Fitting a minibinder to bacterial Ribonuclease 3

The surface this binder covers is a stretch of helices on bacterial Ribonuclease 3, an enzyme that cuts double-stranded RNA. Aromatic and aliphatic side chains lie there among charged ones, and the 73-residue binder meets them mainly with its third and fourth helices. Every structure and binding outcome here is computed, and none is measured.

Target: MTDLDALQQRIGHYFHRPDLLRRALTHRSSLNENPQLTEDNERLEFLGDAVIDFVATAVLFEQFPELDEGELTRLRSALVRTEQLSRLARSFDLGAAVLLGRGEAETGGRERDALLCAAFEALVGALYLDADVQAVGTFLEPLLLPVAQETLSNQGHLDDKSRLQEWAQSALGATPHYATIAKSGPDHAKEFTVEAIIAKQRYGVGRGSSKQQAEQAAARAALDRTEAHRCR

Starting design: RRRRRLSPEEFLERRAEIMEKLFGPEGAEDFKEFLRSFLSGDFLALVKFKKKQPPEVFNLMLKYALEFKLFRR

In silico complex, binder last:
């Protein structure tokens, strides 16, 4: 089994056009030393960047309907930044498959985040051309969702507001709503105070540098109230 | 022999004609709006657009938008 056969098994896609995969793995540094090669991976990287952005947005939009546009955009940025994509590339041992010029390889190119990110993006571009955007979705979704869930858990976004909504619906047949009751400070350092209201009662108050942060804090405070009374 | 390069307008017009032939005048107009959102980086608008379209329409619009982005580079 060739190195590319093993890589295709790890990807879960066997390329109908093997030249696309080979081109995705061709770093520009190799062209001077391989005159038979005519194209590097840069156009595939350009294509793959756009495809990754679309697919990541689609996955997040569908899986996290409670997030607003700003939250979705921020989460997507964390998932597709160079460090994260290079981490994915390393998980496929993609650096070992990249065709590099000797100098680039000797200076550690196979471990360089920027090179690995570009190769991963080019790989996605090649997958799109060899198949379609649905195949890219099938490839990317299981890679992106765990990172998205971990990122949101670290930020507290889905735990508190979502948990409060589930509790309020189950316990009271009601949906929480949030009202801004104070804004203070200069425009560049505003602080919002928000209350969480369920069934016409205030359940929690929270503060934050944005309305959304204050809402999450209010939901956390409300959950603390419900957990202290119910769980004890 | 070198291929003559289409202008961006010629490229778009040919694709809009195909969309019109396949999906009617609304298909051509939908593609032009799709392309504007794509080029501006408004991927959320594209996802919402995807939900309004049969898969074959959406896939062709995306293909043409990606080809146009590569063509202009």
């Amino acid at each position: 089994m060739t190195d590319l056969d093993a890589l295709q098994q790890r990807i879960g896609h066997y390329f109908h056009r093997p030249d696309l995969l080979r081109r995705a793995l061709t770093h520009r540094s190799s062209l001077n030393e391989n005159p038979q090669l005519t194209e590097d991976n840069e156009r595939l990287e350009f294509l793959g960047d756009a495809v990754i952005d679309f697919v990541a947005t689609a996955v997040l939009f569908e899986q996290f309907p409670e997030l607003d546009e700003g939250e979705l955009t921020r989460l997507r940025s964390a998932l597709v930044r160079t460090e994260q994509l290079s981490r994915l590339a390393r998980s496929f041992d993609l650096g070992a498959a990249v065709l590099l010029g000797r100098g680039e390889a000797e200076t550690g190119g196979r471990e360089r985040d920027a090179l690995l990110c570009a190769a991963f993006e080019a790989l996605v571009g090649a997958l799109y051309l060899d198949a379609d955007v649905q195949a890219v979705g099938t490839f990317l979704e299981p890679l992106l969702l765990p990172v998205a869930q971990e990122t949101l858990s670290n930020q507290g976004h889905l735990d508190d507001k979502s948990r409060l909504q589930e509790w309020a619906q189950s316990a009271l047949g009601a949906t929480p709503h949030y009202a801004t009751i104070a804004k203070s400070g200069p425009d560049h350092a505003k602080e919002f105070t928000v209350e969480a209201i369920i069934a016409k009662q205030r359940y929690g108050v929270g503060r934050g540098s944005s309305k959304q942060q204050a809402e999450q804090a209010a939901a956390r405070a409300a959950l603390d109230r419900t957990e202290a009374h119910r769980c004890r | 022999r070198r291929r003559r390069r289409l202008s961006p307008e010629e490229f778009l017009e040919r694709r809009a004609e195909i969309m019109e032939k396949l999906f009617g005048p609304e298909g051509a107009e939908d593609f032009k709006e799709f392309l504007r959102s794509f080029l501006s980086g408004d991927f959320l608008a594209l996802v919402k657009f995807k939900k309004k379209q049969p898969p074959e329409v959406f896939n062709l619009m995306l293909k043409y938008a990606l080809e146009f982005k590569l063509f202009r580079r």

Each variant is made from, and compared with, the working design, meaning the best one so far. Swaps always name binder residues.

1. Problem: How does V47A+K51I+K69I fare? Solution: It is strongly disfavored by the calculation. In the starting design, binder V47 nestles among target F54, T57, A58 and F61, while the two lysines lean on target F61 and F46. The variant has no reliable placement. Alanine probably underfills the valine's site, but any of the swaps could contribute.

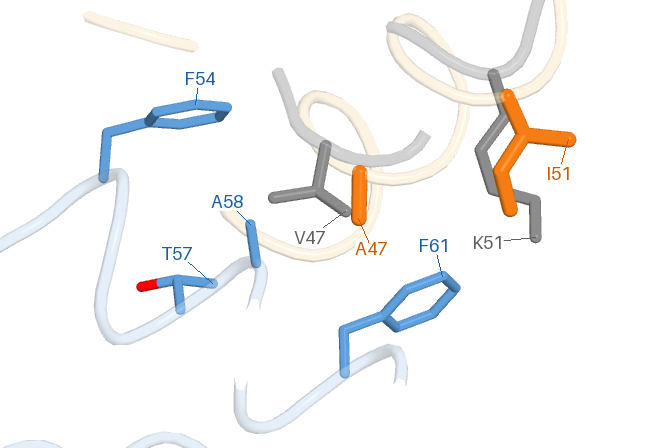
V47A and K51I are shown near target F54, T57, A58 and F61, with old side chains gray, new ones orange and target residues blue. In every panel, a dashed line is a polar contact in that particular model; the discussion ignores those that don't recur across predictions.

2. Problem: What comes of F43H+L44A+K51Q? Solution: Predicted binding is greatly reduced, and the complex becomes uncertain. Binder F43 lies against target D53, F54 and T57, and binder L44 against target T57, F61 and E69. A smaller, polar ring beside a lone methyl group plausibly covers too little of this patch.

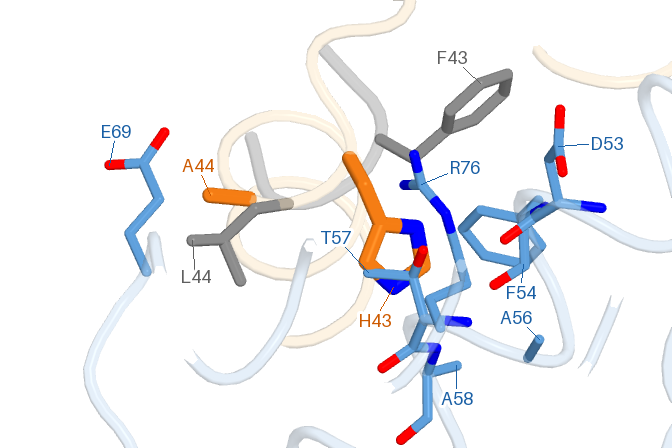
F43H and L44A, overlaid on the earlier pose, appear with target D53, F54, T57 and E69.

3. Problem: Does F43Q+K69F+L70M help or hurt? Solution: It scores far below the working design, with no trustworthy pose. Binder K69 and L70 both touch target F46, and their replacements could offer it nonpolar surface. Glutamine, however, removes the ring next to target F54, which may be the greater cost.

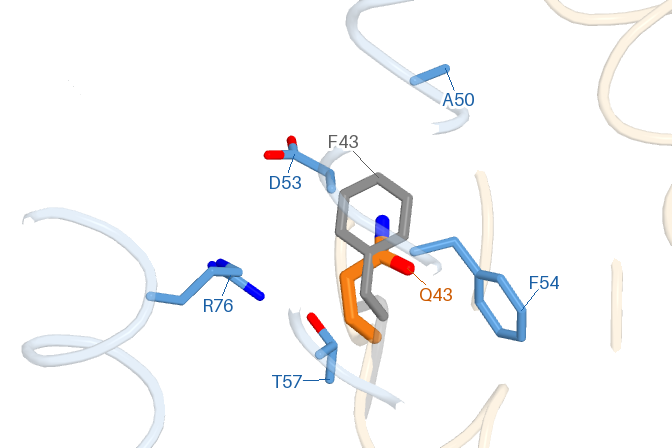
F43Q is shown beside target D53, F54 and T57.

4. Problem: What does F43H+V47F+K50L do? Solution: The variant is expected to be a much weaker binder. All three original residues touch target F54, and once they change, the binder cannot be placed with confidence. Phenylalanine may crowd the space that valine fits, though the histidine is also suspect.

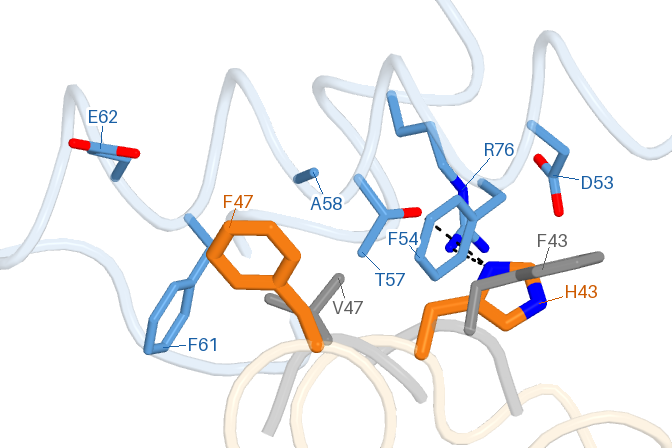
F43H and V47F appear with target F54, T57, A58 and F61.

5. Problem: How does F43K+N59D+K69E compare? Solution: These swaps are predicted to weaken binding sharply, leaving no dependable complex. Binder N59 hydrogen-bonds to target Q134, and aspartate cannot donate such a bond as asparagine can. The other swaps put a charge in place of the ring by target F54 and reverse the charge by target F46. Their separate costs are unknown.

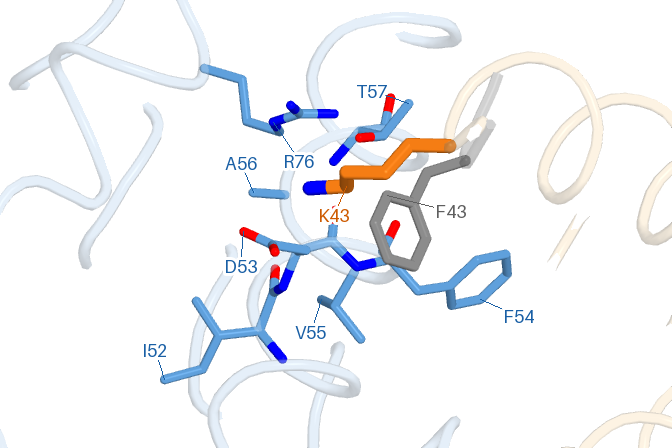
F43K, superimposed on the earlier pose, is shown with target D53, F54 and T57.

6. Problem: What follows from V47A+K63P+R73Q? Solution: The calculation heavily disfavors it and settles on no convincing pose. Binder K63 only grazes target Y128, but proline there could disrupt the fourth helix. The variant also shrinks the valine and replaces the arginine that touches target F46 and hydrogen-bonds to the backbone of target E42.

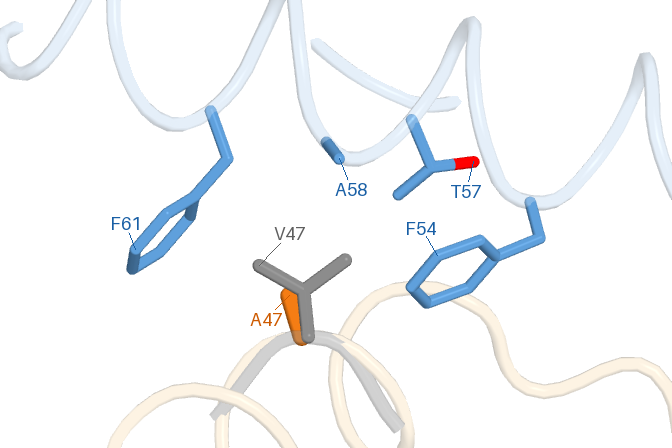
V47A is laid onto the earlier pose among target F54, T57, A58 and F61.

7. Problem: Where does F43N+K69I+R73V land? Solution: It scores far below the working design, and its position on the target is unresolved. Asparagine is short and polar, probably a poor substitute for a ring against target F54. Two long side chains touching target F46 also become short, branched ones that may not reach it.

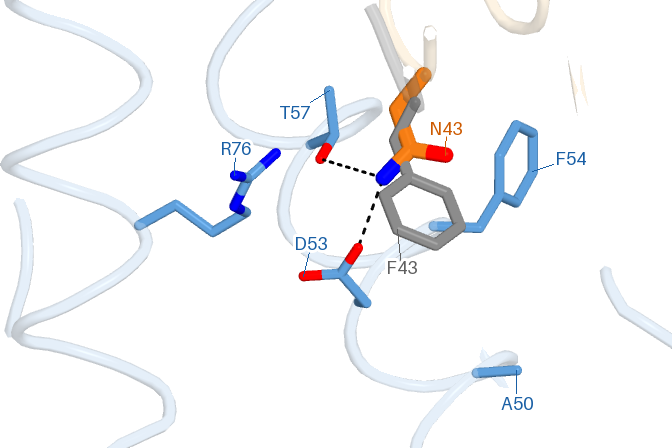
F43N appears next to target D53, F54 and T57.

8. Problem: What is the effect of F43Y+V47A+R73Y? Solution: Predicted binding is reduced, although the binder keeps a defined pose. Binder Y43 retains the phenylalanine's contacts with target D53, F54 and T57. Binder A47 still meets target A58 and F61 but no longer reaches F54 or T57, and binder Y73 makes no lasting contact. Target A50 exchanges binder F38 for binder K69 as its neighbor. The losses at binder positions 47 and 73 are the likelier causes.

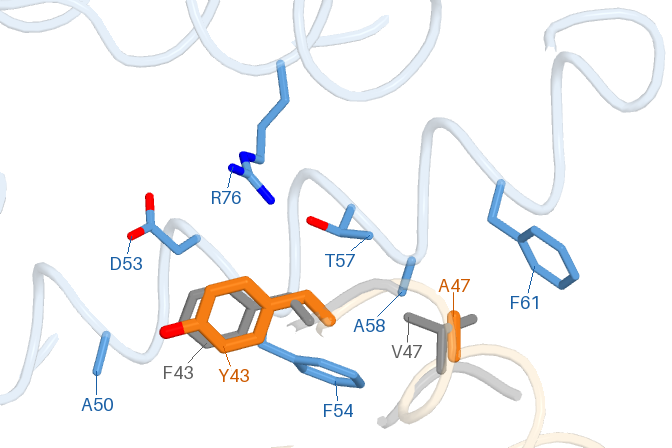
F43Y and V47A are shown with target D53, F54, T57, A58 and F61.

9. Problem: How does F43L+L70Y+R73Q perform? Solution: A much weaker binder is expected, with no credible placement. Leucine keeps binder position 43 nonpolar, so greasiness alone may not replace a flat ring. The other two swaps both alter residues touching target F46, however, and could share the blame.

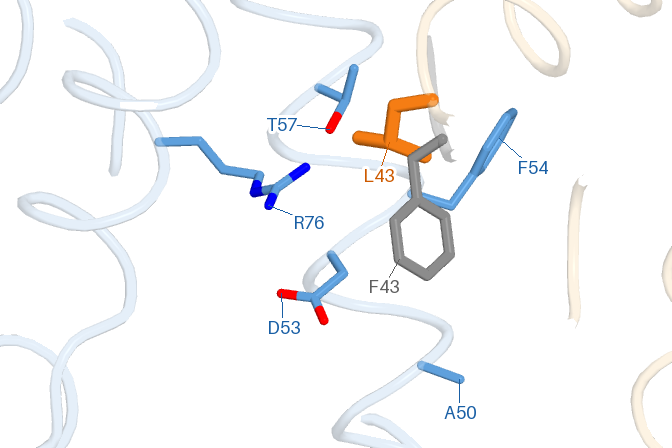
F43L, overlaid on the earlier pose, sits by target D53, F54 and T57.

10. Problem: What happens with K32L+F43Y+L62F? Solution: Predicted binding is greatly improved, and this variant becomes the working design. Binder L62 touches only target V133, whereas phenylalanine there also reaches target V51, F54 and Y128. Binder Y43 keeps the same neighbors as before, and binder position 32, in the second helix, makes no lasting contact with either side chain. Fuller filling of the nonpolar pocket by binder F62 is the likeliest explanation, though no variant isolates it.

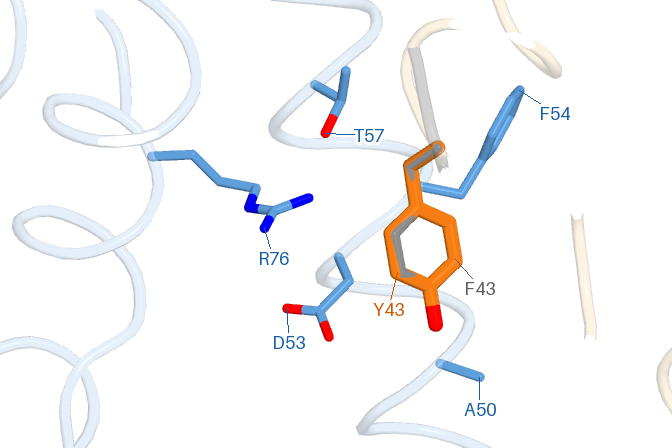
F43Y is shown against target D53, F54 and T57, with A50 and R76 also drawn.

11. Problem: What does L44V+L70M+R73H bring? Solution: It scores above the working design and replaces it, so all three swaps are carried forward. Binder V44 gives up target T57 but keeps F61 and E69. Flexible binder M70 adds target R43 to the leucine's contacts with target F46 and L47, and binder H73 stays against target F46. Elsewhere, binder Y43 gains a hydrogen bond to target D53 and a contact with target R76, while binder K69 reaches target A50. The smaller valine may let the neighboring tyrosine settle in, but the credit belongs to the set.

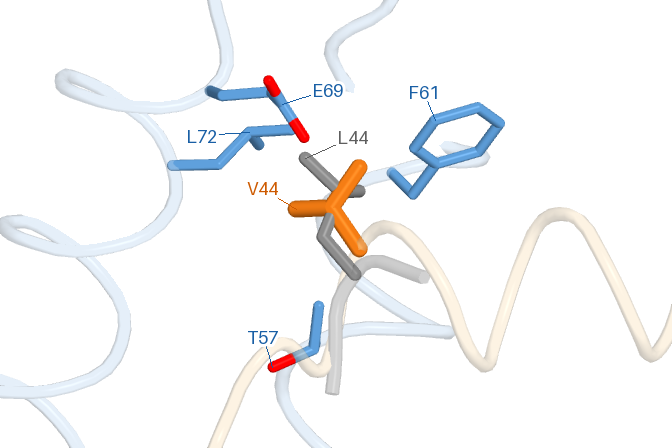
L44V appears with target T57, F61, E69 and L72.

12. Problem: How does V47A+Q53M+L60D turn out? Solution: It is predicted to weaken binding. Binder positions 53 and 60 have no steady hold on the target before or after, while binder A47 keeps only target F61 of the valine's neighbors. Binder Y43 also loses its links to target D53 and R76, and binder K50 leaves target F54. This suggests that the valine helps seat the whole third helix, although the other swaps could affect the binder's fold.

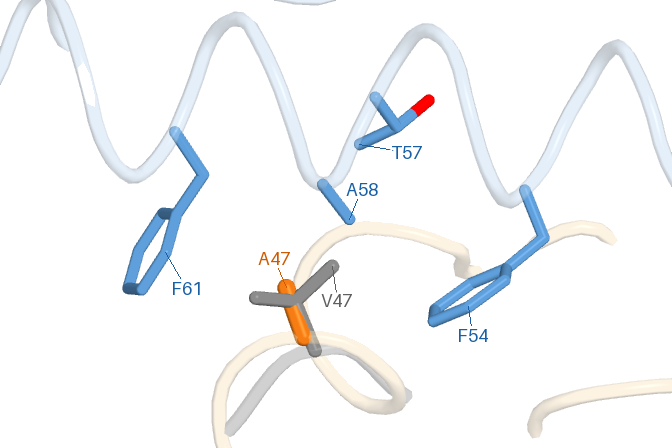
V47A is shown among target F54, T57, A58 and F61.

13. Problem: What results from F62W+L66F+K69R? Solution: The variant is strongly disfavored by the calculation, which finds no reliable arrangement. Binder F62 and L66 sit one helical turn apart and share target V51 and Y128, with the leucine also touching target L47. Enlarging both probably overfills that space. The arginine's effect beside target F46 and A50 cannot be separated out.

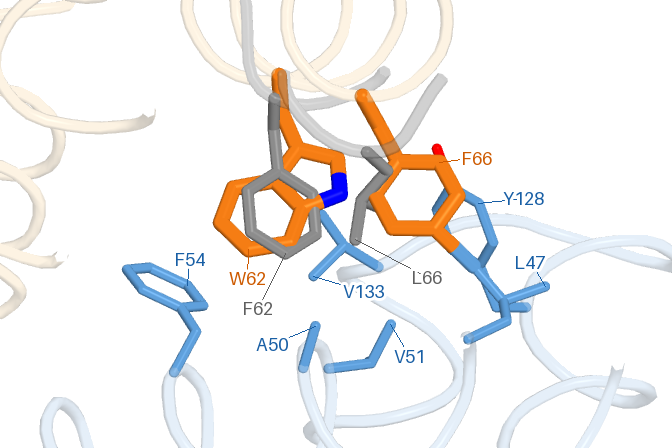
F62W and L66F appear with target L47, V51, F54, Y128 and V133.

14. Problem: How does V44N+V47K+F58L measure up? Solution: Predicted binding is sharply reduced, and the pose is left in doubt. Lysine at binder position 47 would push a long, charged chain into the snug site between target F54 and F61. Asparagine also makes the neighboring contact with target F61 polar, and leucine removes a binder ring from target F54. Each could plausibly cost nonpolar packing.

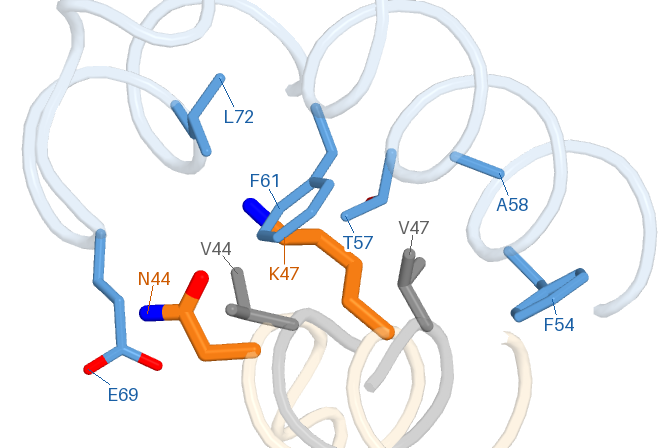
V47K and V44N, superimposed on the earlier pose, are shown with target F54, T57, F61 and E69.

15. Problem: What does K48F+K51E+F62L change? Solution: It is expected to be a far weaker binder, though it still takes a defined pose. Binder F48 simply keeps the lysine's contact with target F61. Binder E51 hardly brushes that ring and forfeits the salt bridge that K51 makes with target E62 in the working design, leaving like charges nearby. Binder L62 retreats to target V133 alone. Binder Y43 loses its hydrogen bond to target D53, binder V44 leaves target E69, and binder V47 leaves target F54. The charge reversal and the emptier pocket probably both matter.

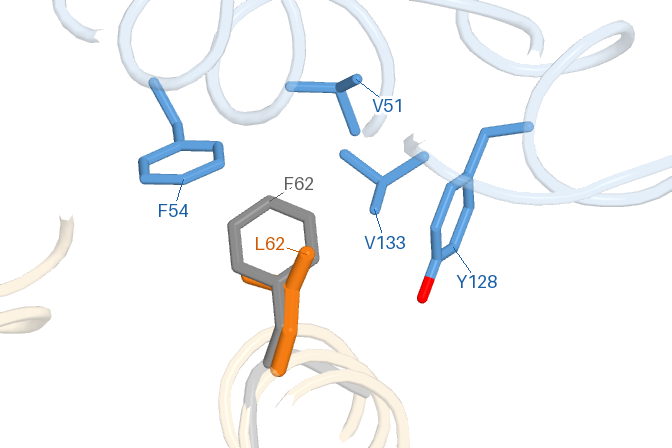
F62L is shown by target V51, F54, Y128 and V133.

16. Problem: What is the outcome of V44R+F62I+H73Y? Solution: It scores far below the working design and yields no believable complex. Isoleucine is unlikely to span the pocket from target V133 to F54 as phenylalanine does. Arginine adds bulk and charge beside target F61, though it might pair with target E69, and tyrosine enlarges the residue touching target F46. No single cause can be assigned.

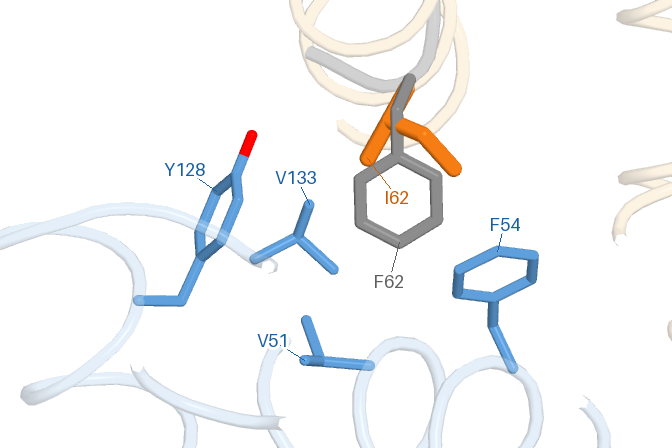
F62I, laid onto the earlier pose, appears with target V51, F54, Y128 and V133.

The best design overall is variant 11, which carries K32L+F43Y+L44V+L62F+L70M+R73H. It is predicted to bind far more strongly than the starting design, and its modelled interface is confident.

Final design: RRRRRLSPEEFLERRAEIMEKLFGPEGAEDFLEFLRSFLSGDYVALVKFKKKQPPEVFNLMFKYALEFKMFRH

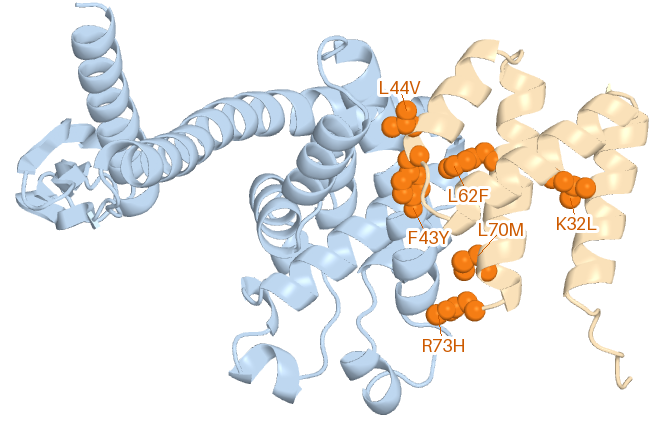
The whole final complex shows the target in pale blue and the binder in pale orange, with side chains that differ from the start as orange spheres.

What does this target want from a binder? The predictions favor close, well-sized packing around target F54, F61 and F46, though every variant combines swaps, so preferences at single positions are inferences. On the binder's third helix, they favor a six-membered aromatic ring at 43, where tyrosine can also hydrogen-bond to target D53. They also favor valine at 47, a modest nonpolar residue at 44, and lysine at 51 facing target E62. On its fourth helix, they favor phenylalanine at 62 to fill the pocket of target V51, F54, Y128 and V133, with leucine beside it at 66. Binder K69, M70 and H73 cover target F46, while binder F58 and N59 keep their contacts with target F54 and Q134.

The predictions disfavor variants that put histidine or a nonaromatic residue at binder position 43, shrink or enlarge V47, or replace F62 with an aliphatic side chain. They also count against enlarging binder positions 62 and 66 together, placing an acid opposite target E62, and putting proline in the fourth helix.